The target was a bacterial microcompartment domain-containing protein from Eubacteriaceae.

Target sequence: MKVKYQFISNPDSNTVRLVQGRMRPAERKRMEEGQMPDFGAFLLIQGTIPEMIQAADISVKASDVVSFELVGNCPQSFITIVIAGKIRSVQTALKAVLAARDNRTDDILGSFA

Starting minibinder sequence: SLSDEIRRKIDALVDENPAVALIEQADLIGDIDLFQAIANFVGNGGDDPAIAQALRERAVNGAIEYLAKRLA

Predicted starting complex, target first:
Amino acid sequence: MKVKYQFISNPDSNTVRLVQGRMRPAERKRMEEGQMPDFGAFLLIQGTIPEMIQAADISVKASDVVSFELVGNCPQSFITIVIAGKIRSVQTALKAVLAARDNRTDDILGSFA
Amino acid sequence: SLSDEIRRKIDALVDENPAVALIEQADLIGDIDLFQAIANFVGNGGDDPAIAQALRERAVNGAIEYLAKRLA
């Protein structure tokens, strides 16, 4: 299956509640108690378990984000994880995940600096 | 012209590696709405050439505006 992802900046409170409803109880409790960073953005990534564990590791090493699983109804080999934090941090995490899957990209604005 | 040069560079990067090139461009410009639109287009397959062209045009226009502000 091709890895799919969705980036959501400045999520609405109703959107946050949908994510909360799929969090494991211990993680939801930490979020409700303010033990997670402010969620300026969500990055939802779906793929196989090994792919998602690696994506989570890349993300938390690249930036100041948290990662957690969105639990589902079907115990299959495909899972969805969330990378959450400040918008800039989640952007950095997405770029790091994409770089690990692609060869490279050139920074066009850097060539004008 | 500078805008023509920026357009040609963006088009070349997108033709070679469209997902990463557009994401990096939107992040560099600091346009979070463009970043989100590009990220989600790519993350869901990135198959529609009309949408890809529209996102390229937004990226080119954003890069031109970004550089104009830096040079002022």
């Amino acid at each position: 299956m091709k890895v799919k992802y969705q980036f959501i900046s400045n999520p609405d409170s109703n959107t946050v509640r949908l994510v909360q409803g799929r969090m494991r109880p211990a993680e939801r409790k930490r979020m409700e108690e303010g033990q997670m960073p402010d969620f300026g953005a969500f990055l939802l990534i779906q793929g196989t378990i090994p792919e998602m564990i690696q994506a989570a590791d890349i993300s938390v090493k690249a930036s100041d984000v948290v990662s957690f699983e969105l639990v589902g109804n079907c115990p299959q080999s495909f899972i969805t994880i969330v990378i959450a934090g400040k918008i800039r941090s989640v952007q950095t995490a997405l770029k790091a995940v994409l770089a690990a899957r692609d060869n490279r990209t050139d920074d066009i604005l850097g060539s004008f600096a | 012209s500078l805008s023509d040069e920026i357009r040609r560079k963006i088009d070349a990067l997108v033709d070679e590696n469209p997902a990463v090139a557009l994401i990096e461009q939107a992040d560099l410009i600091g346009d979070i709405d463009l970043f989100q639109a590009i990220a989600n287009f790519v993350g869901n397959g990135g198959d529609d050439p009309a949408i890809a062209q529209a996102l390229r045009e937004r990226a080119v226009n954003g890069a031109i505006e970004y550089l104009a502000k830096r040079l002022a």

All structures and binding effects described here were computed, and none was measured.

The Q36N variant was expected to bind the target more weakly than the starting sequence, which remained the working design. Gln36, in the binder's third helix, had rested against target Phe7 and hydrogen-bonded to Ser9, including its backbone. With asparagine, the binder could not be placed reliably. The same amide on a chain one methylene shorter probably fell short of these partners.

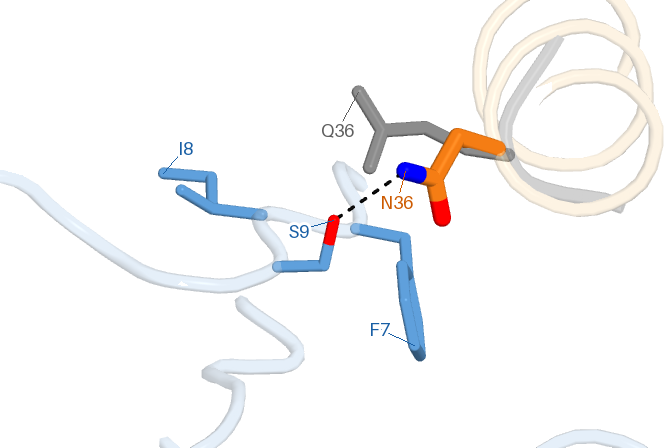
Q36N beside target Phe7, Ile8 and Ser9, with the old side chain gray, the new one orange and target residues blue. Each close-up shows one of several predicted models, with close polar atoms joined by dashes; the text goes by what most predictions agree on, which may be fewer bonds.

A19E was predicted to have no appreciable effect on binding and was set aside. Ala19, in the second helix, had no stable partner on the target. Glutamate formed a salt bridge with target Arg101 but also approached the negatively charged Asp102, so attraction and repulsion may have cancelled.

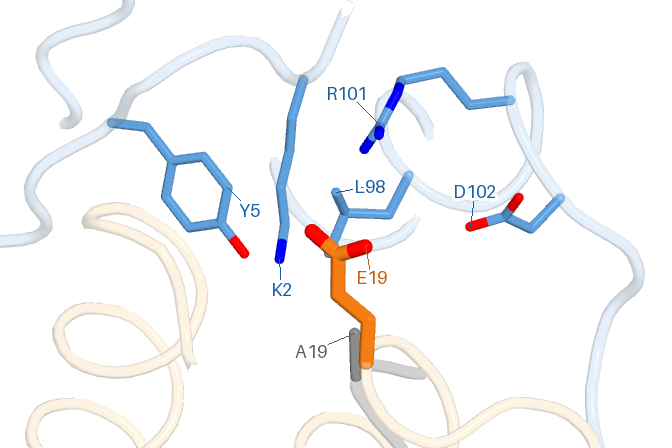
A19E near target Tyr5, Leu98, Arg101 and Asp102.

The variant carrying L2V and I29L was compared with the working design, and its computed binding was judged about equivalent. Binder Leu2 had only grazed target Phe112, a contact that valine gave up, while neither residue at position 29 engaged the target consistently. Little seemed to be at stake at either site, and neither mutation was kept.

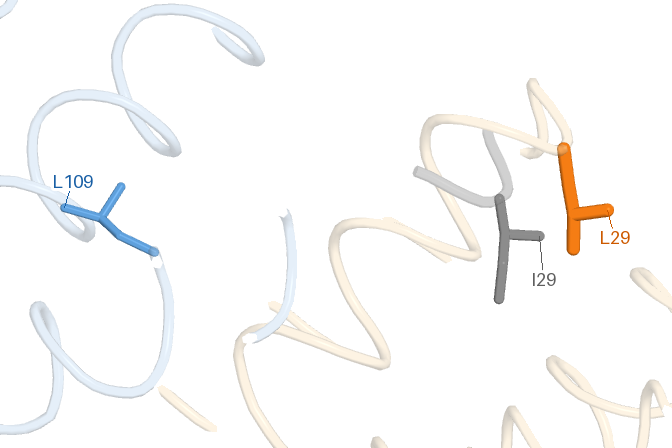
I29L near target Leu109.

The model suggested that V42Y greatly enhanced recognition of the target, and this variant became the working design. The local contacts did not explain the gain: Val42, in the third helix, had packed against target Tyr5, which the new tyrosine merely brushed. However, the binder shifted, bringing its Ile23 against target Leu94 and Lys95 and giving its Asn40 a hydrogen bond to Gln6. The benefit may have come from this repositioning.

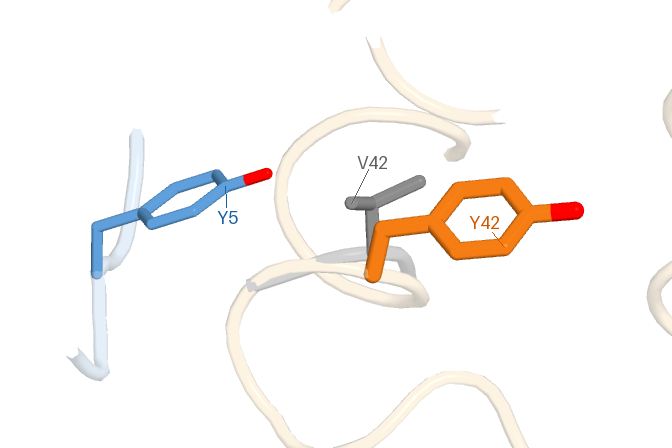
V42Y beside target Tyr5.

The L13A variant was expected to bind about as tightly as the working design. Neither leucine nor alanine at this first-helix position made a lasting contact with the target, so trimming the side chain apparently cost little in this arrangement. Leu13 was retained.

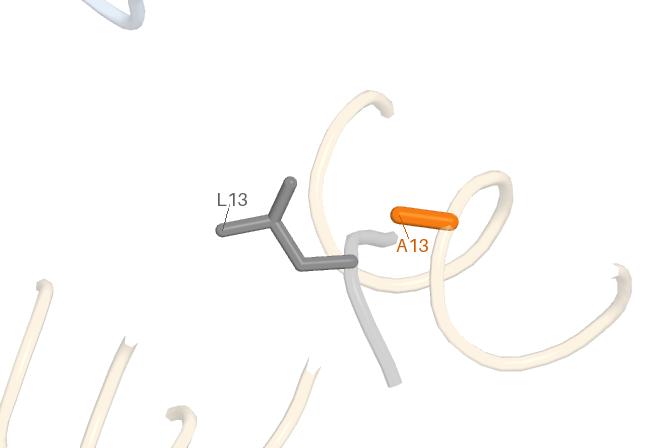
L13A, with no target residue near enough to be shown.

Together, V20I and Q36Y were predicted to weaken binding severely and were discarded. Binder Val20 had touched target Leu98, and the larger isoleucine also reached Lys95 and Asp102. Tyrosine at position 36 still lay against target Phe7 but lost the hydrogen bonds to Ser9. Elsewhere, the first helix gained packing against target Phe112, while binder Ile23 and Ile32 parted from Leu94 and Phe7, respectively. The missing hydrogen bonds were a plausible cause, although neither mutation was tested alone.

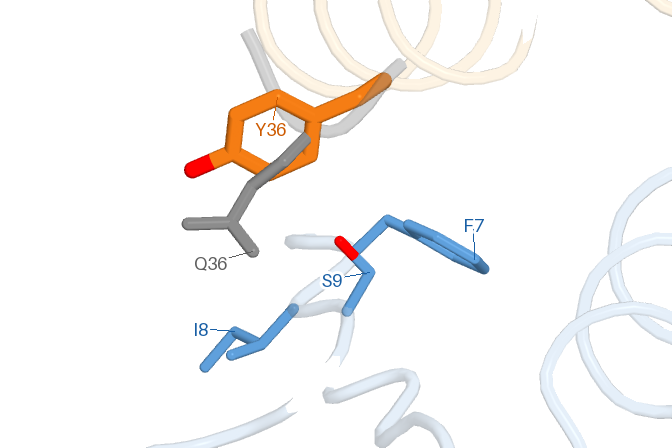
Q36Y with target Phe7, Ile8 and Ser9.

When the variant combining I23M and Q36G was assessed against the working design, its predicted binding was far worse, and it was dropped. Binder Ile23 had packed against target Leu94 and Lys95, and Gln36 had held Phe7 and Ser9. No dependable complex emerged after the change. Glycine has no side chain to replace the glutamine's contacts, which could account for the decline, but methionine may have contributed.

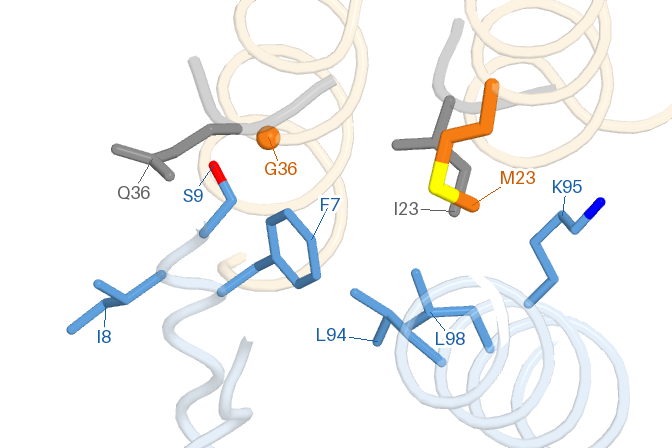
I23M and Q36G among target Phe7, Ser9, Leu94, Lys95 and Leu98.

The calculations suggested that F35M with N44T strongly hindered recognition, so the working design stood. In the third helix, Phe35 had nestled against target Phe7, Gln91 and Leu94, and Asn44 had hydrogen-bonded to Gln6. The variant's position on the target was uncertain. Methionine lacks the flat ring and threonine the amide, and either loss could have been responsible.

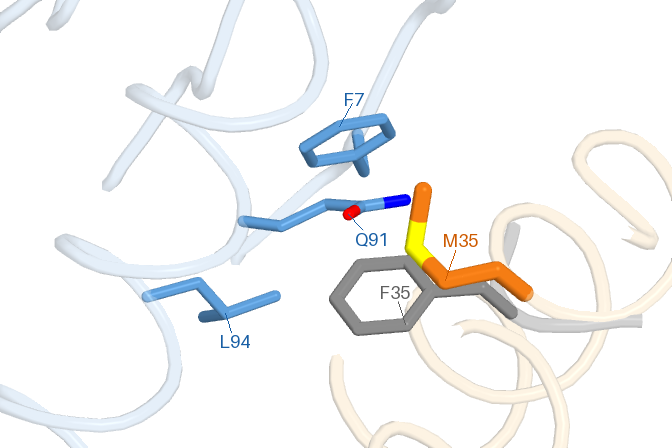
F35M beside target Phe7, Gln91 and Leu94.

The I10L variant was expected to bind more tightly than the working design, and it took that design's place. Ile10, in the first helix, had made no persistent contact, whereas leucine reached target Ile108 and Phe112. Binder Ile6 and Lys9 also settled against Phe112, and Val20 against target Arg104. Leucine is the same size as isoleucine but branches farther from the backbone, a shape that appeared to suit the target's hydrophobic C-terminal loop.

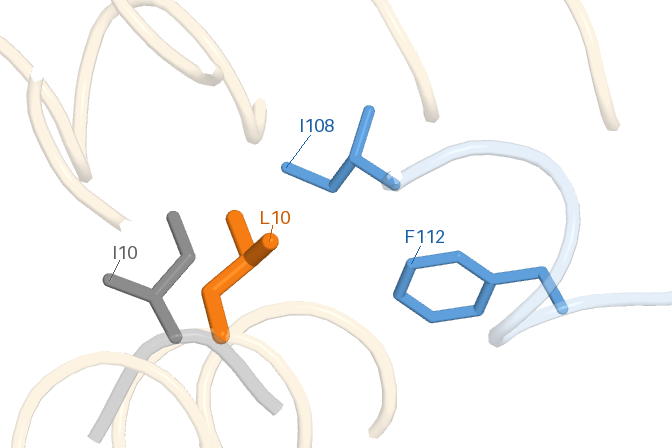
I10L with target Ile108 and Phe112, the earlier binder superimposed on the new pose.

L10V sharply weakened predicted binding, and Leu10 stayed. Valine lost the packing against target Ile108 and Phe112, and the contacts just gained by binder Ile6, Lys9 and Val20 disappeared too. Like isoleucine, valine branches close to the backbone, and it is smaller still. Hydrophobic character alone thus seemed insufficient without the necessary reach.

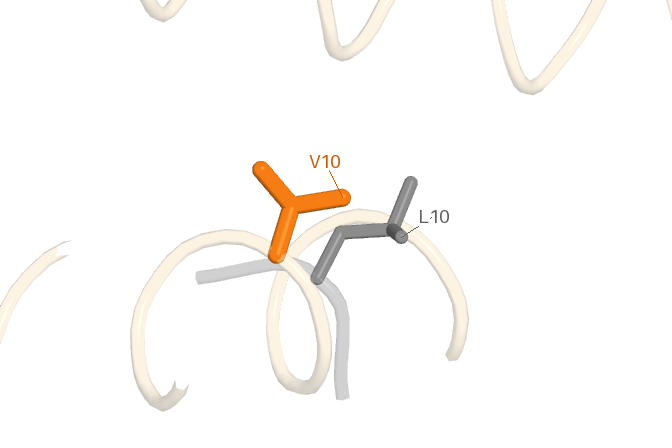
L10V, with the earlier binder superimposed on the new pose and no target residue close enough to draw.

The A21L variant was weighed against the working design, and its modelled binding was judged much worse. Ala21, in the second helix, had lightly touched target Arg104. Leucine found no steady partner, and binder Val20, Ile23 and Gln25 lost their respective contacts with target Arg104, Leu98 and Ile108. The added bulk may have disturbed the seating of the helix, and alanine was kept.

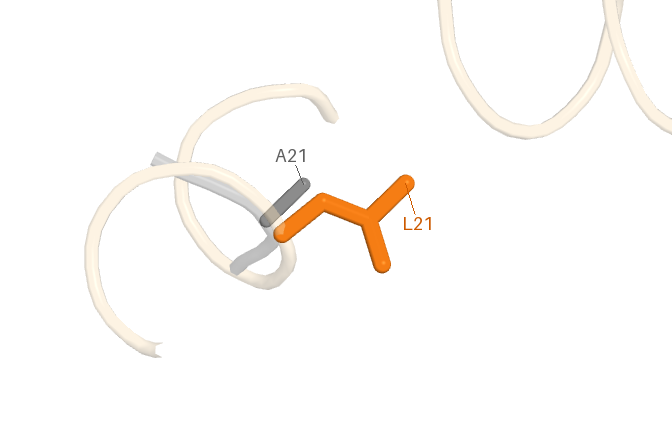
A21L, with the earlier binder overlaid on the new pose and no target residue within drawing range.

The model suggested that L10T combined with Q36D greatly impaired recognition, and neither was adopted. Binder Leu10 had engaged target Ile108 and Phe112, and Gln36 had engaged Phe7 and Ser9, but the variant gave no trustworthy arrangement. Each replacement was shorter and more polar than the original, so both patches may have suffered, in proportions that could not be separated.

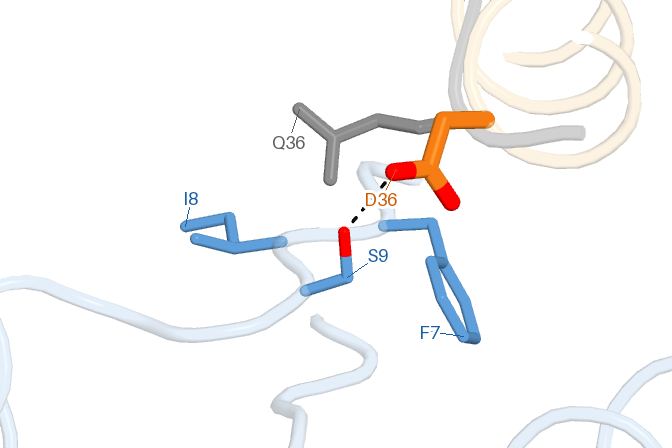
Q36D next to target Phe7, Ile8 and Ser9.

The F35E variant was expected to bind far more weakly than the working design and was rejected. The ring of binder Phe35 had bridged a target strand and helix, touching Phe7 on the former and Gln91, Leu94 and Lys95 on the latter. With glutamate, no convincing binding mode was found. Burying a carboxylate in this largely nonpolar site would probably be costly, as would losing the ring, a reading consistent with the earlier variant containing F35M.

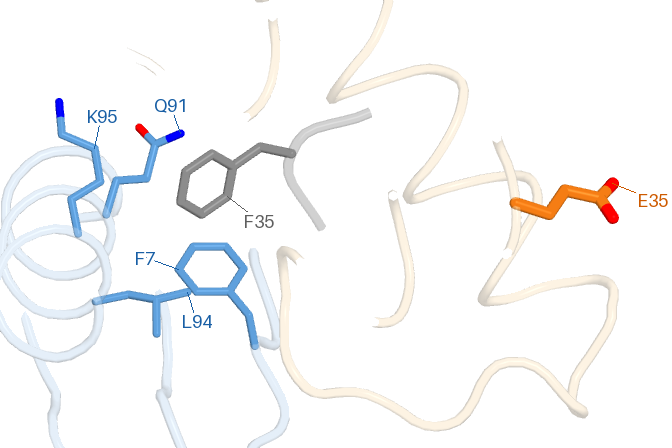
F35E with target Phe7, Gln91, Leu94 and Lys95, the variant superimposed on the earlier design's pose.

L67F together with R70K was predicted to weaken binding, and both fourth-helix mutations were left behind. Leu67 had packed against target Phe112, and phenylalanine added Leu109, while position 70 had no regular contact before or after. However, binder Leu10 lost Phe112, Val20 lost Arg104 and Ile23 lost Leu98. The larger ring may have displaced useful packing, though an effect of R70K could not be excluded.

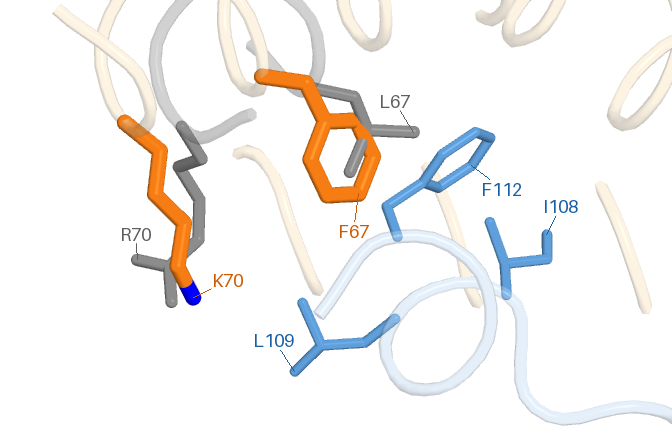
L67F and R70K with target Ile108, Leu109 and Phe112.

The variant pairing A19E with I64V was compared with the working design, and its computed binding was judged far better, so both mutations were carried forward. Ala19 had only skimmed target Tyr5 and Leu98, whereas glutamate hydrogen-bonded to Tyr5 and formed a salt bridge with Arg101. Position 64, in the fourth helix, made no sustained contact in either form. Binder Leu13 and Val20 gained packing against target Ile108, and Glu24 neared the like-charged Asp107. Meanwhile, Val20 left target Arg104, and Ile23 left Leu94 and Lys95.

A19E alone had been neutral before V42Y and I10L were present. This time it had an added hydrogen bond and no close approach to target Asp102, which suggested a more favorable setting for the carboxylate. Its contribution could not, however, be separated from that of I64V.

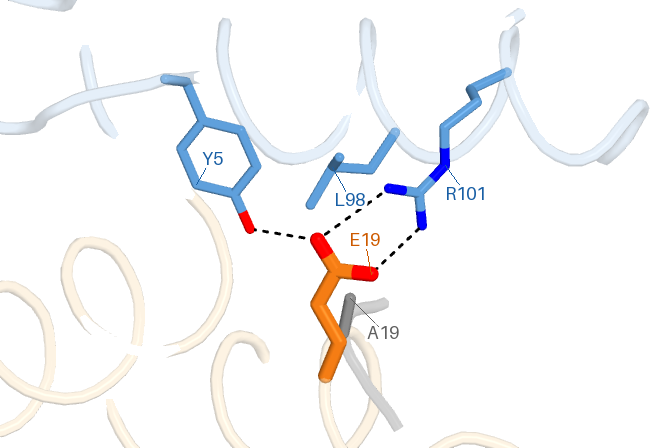
A19E with target Tyr5, Leu98 and Arg101.

Modelling suggested that E24R severely hindered recognition, and glutamate was retained. Despite the nearby charge of target Asp107, Glu24 in the second helix had lain along Asp107, Ile108 and Leu109 and hydrogen-bonded to the backbone of the latter two. Arginine made only glancing contact with target Lys95 and Ala99, and binder Val20 lost Leu98 and Ile108, although Glu19 gained packing against Tyr5. A carboxylate can accept hydrogen bonds from backbone amides, as an arginine side chain cannot, and this probably outweighed any relief of repulsion.

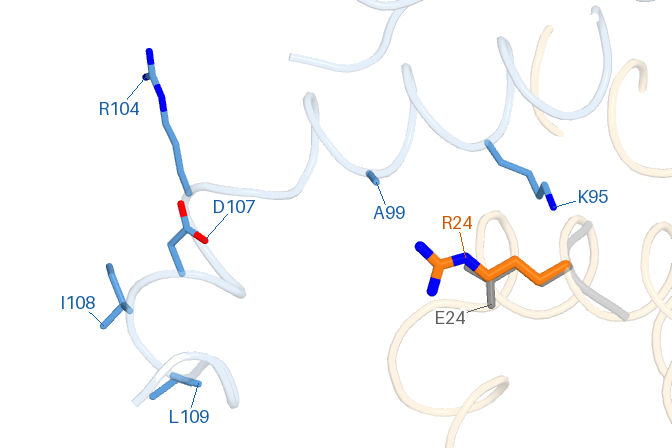
E24R among target Lys95, Ala99, Asp107, Ile108 and Leu109.

The E65A variant was expected to bind about as tightly as the working design and was not taken up. Neither side chain at this fourth-helix position had a steady partner on the target, so the charge presumably contributed little to recognition.

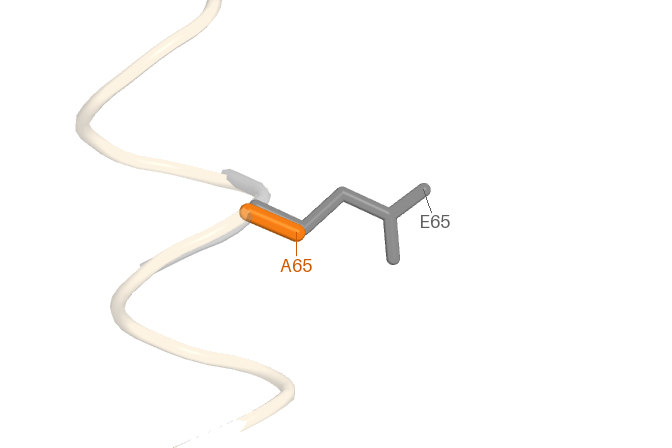
E65A, with no target residue close enough to appear.

The best design overall carried I10L, A19E, V42Y and I64V. It had a confidently modelled interface and was predicted to bind far better than the starting sequence.

Final sequence: SLSDEIRRKLDALVDENPEVALIEQADLIGDIDLFQAIANFYGNGGDDPAIAQALRERAVNGAVEYLAKRLA

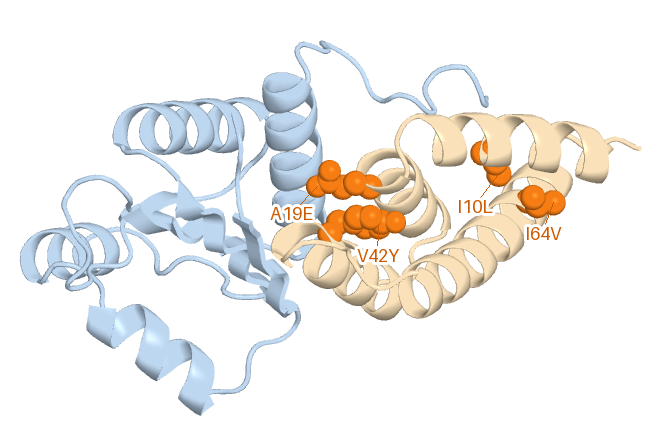
The whole final complex, with the target pale blue, the binder pale orange and side chains that differ from the start as orange spheres.

The predictions favored a binder that held both the target's N-terminal strand and its C-terminal loop. Along the strand, binder Gln36, Asn40 and Asn44 supplied amides for hydrogen bonds to Ser9, the Phe7 backbone and Gln6, while Gly43 paired backbone to backbone with Tyr5. Aromatic Phe35 spanned the strand and the adjoining target helix, and tyrosine was preferred to valine at binder position 42, perhaps indirectly. At the loop, the preferences were leucine at binder positions 10 and 67, against Phe112, and a hydrogen-bond acceptor, Glu24, facing the backbone of Ile108 and Leu109. Between these patches, acidic binder residues met basic target residues: Asp27 with Arg88 and Lys95, and Glu19, favored in the later design alongside Val64, with Arg101.

The changes to avoid, by the same predictions, were replacing the binder's Gln36, removing the ring at position 35, reversing the charge at 24, placing a side chain that branches near the backbone at 10, and adding bulk at 21 or possibly 67.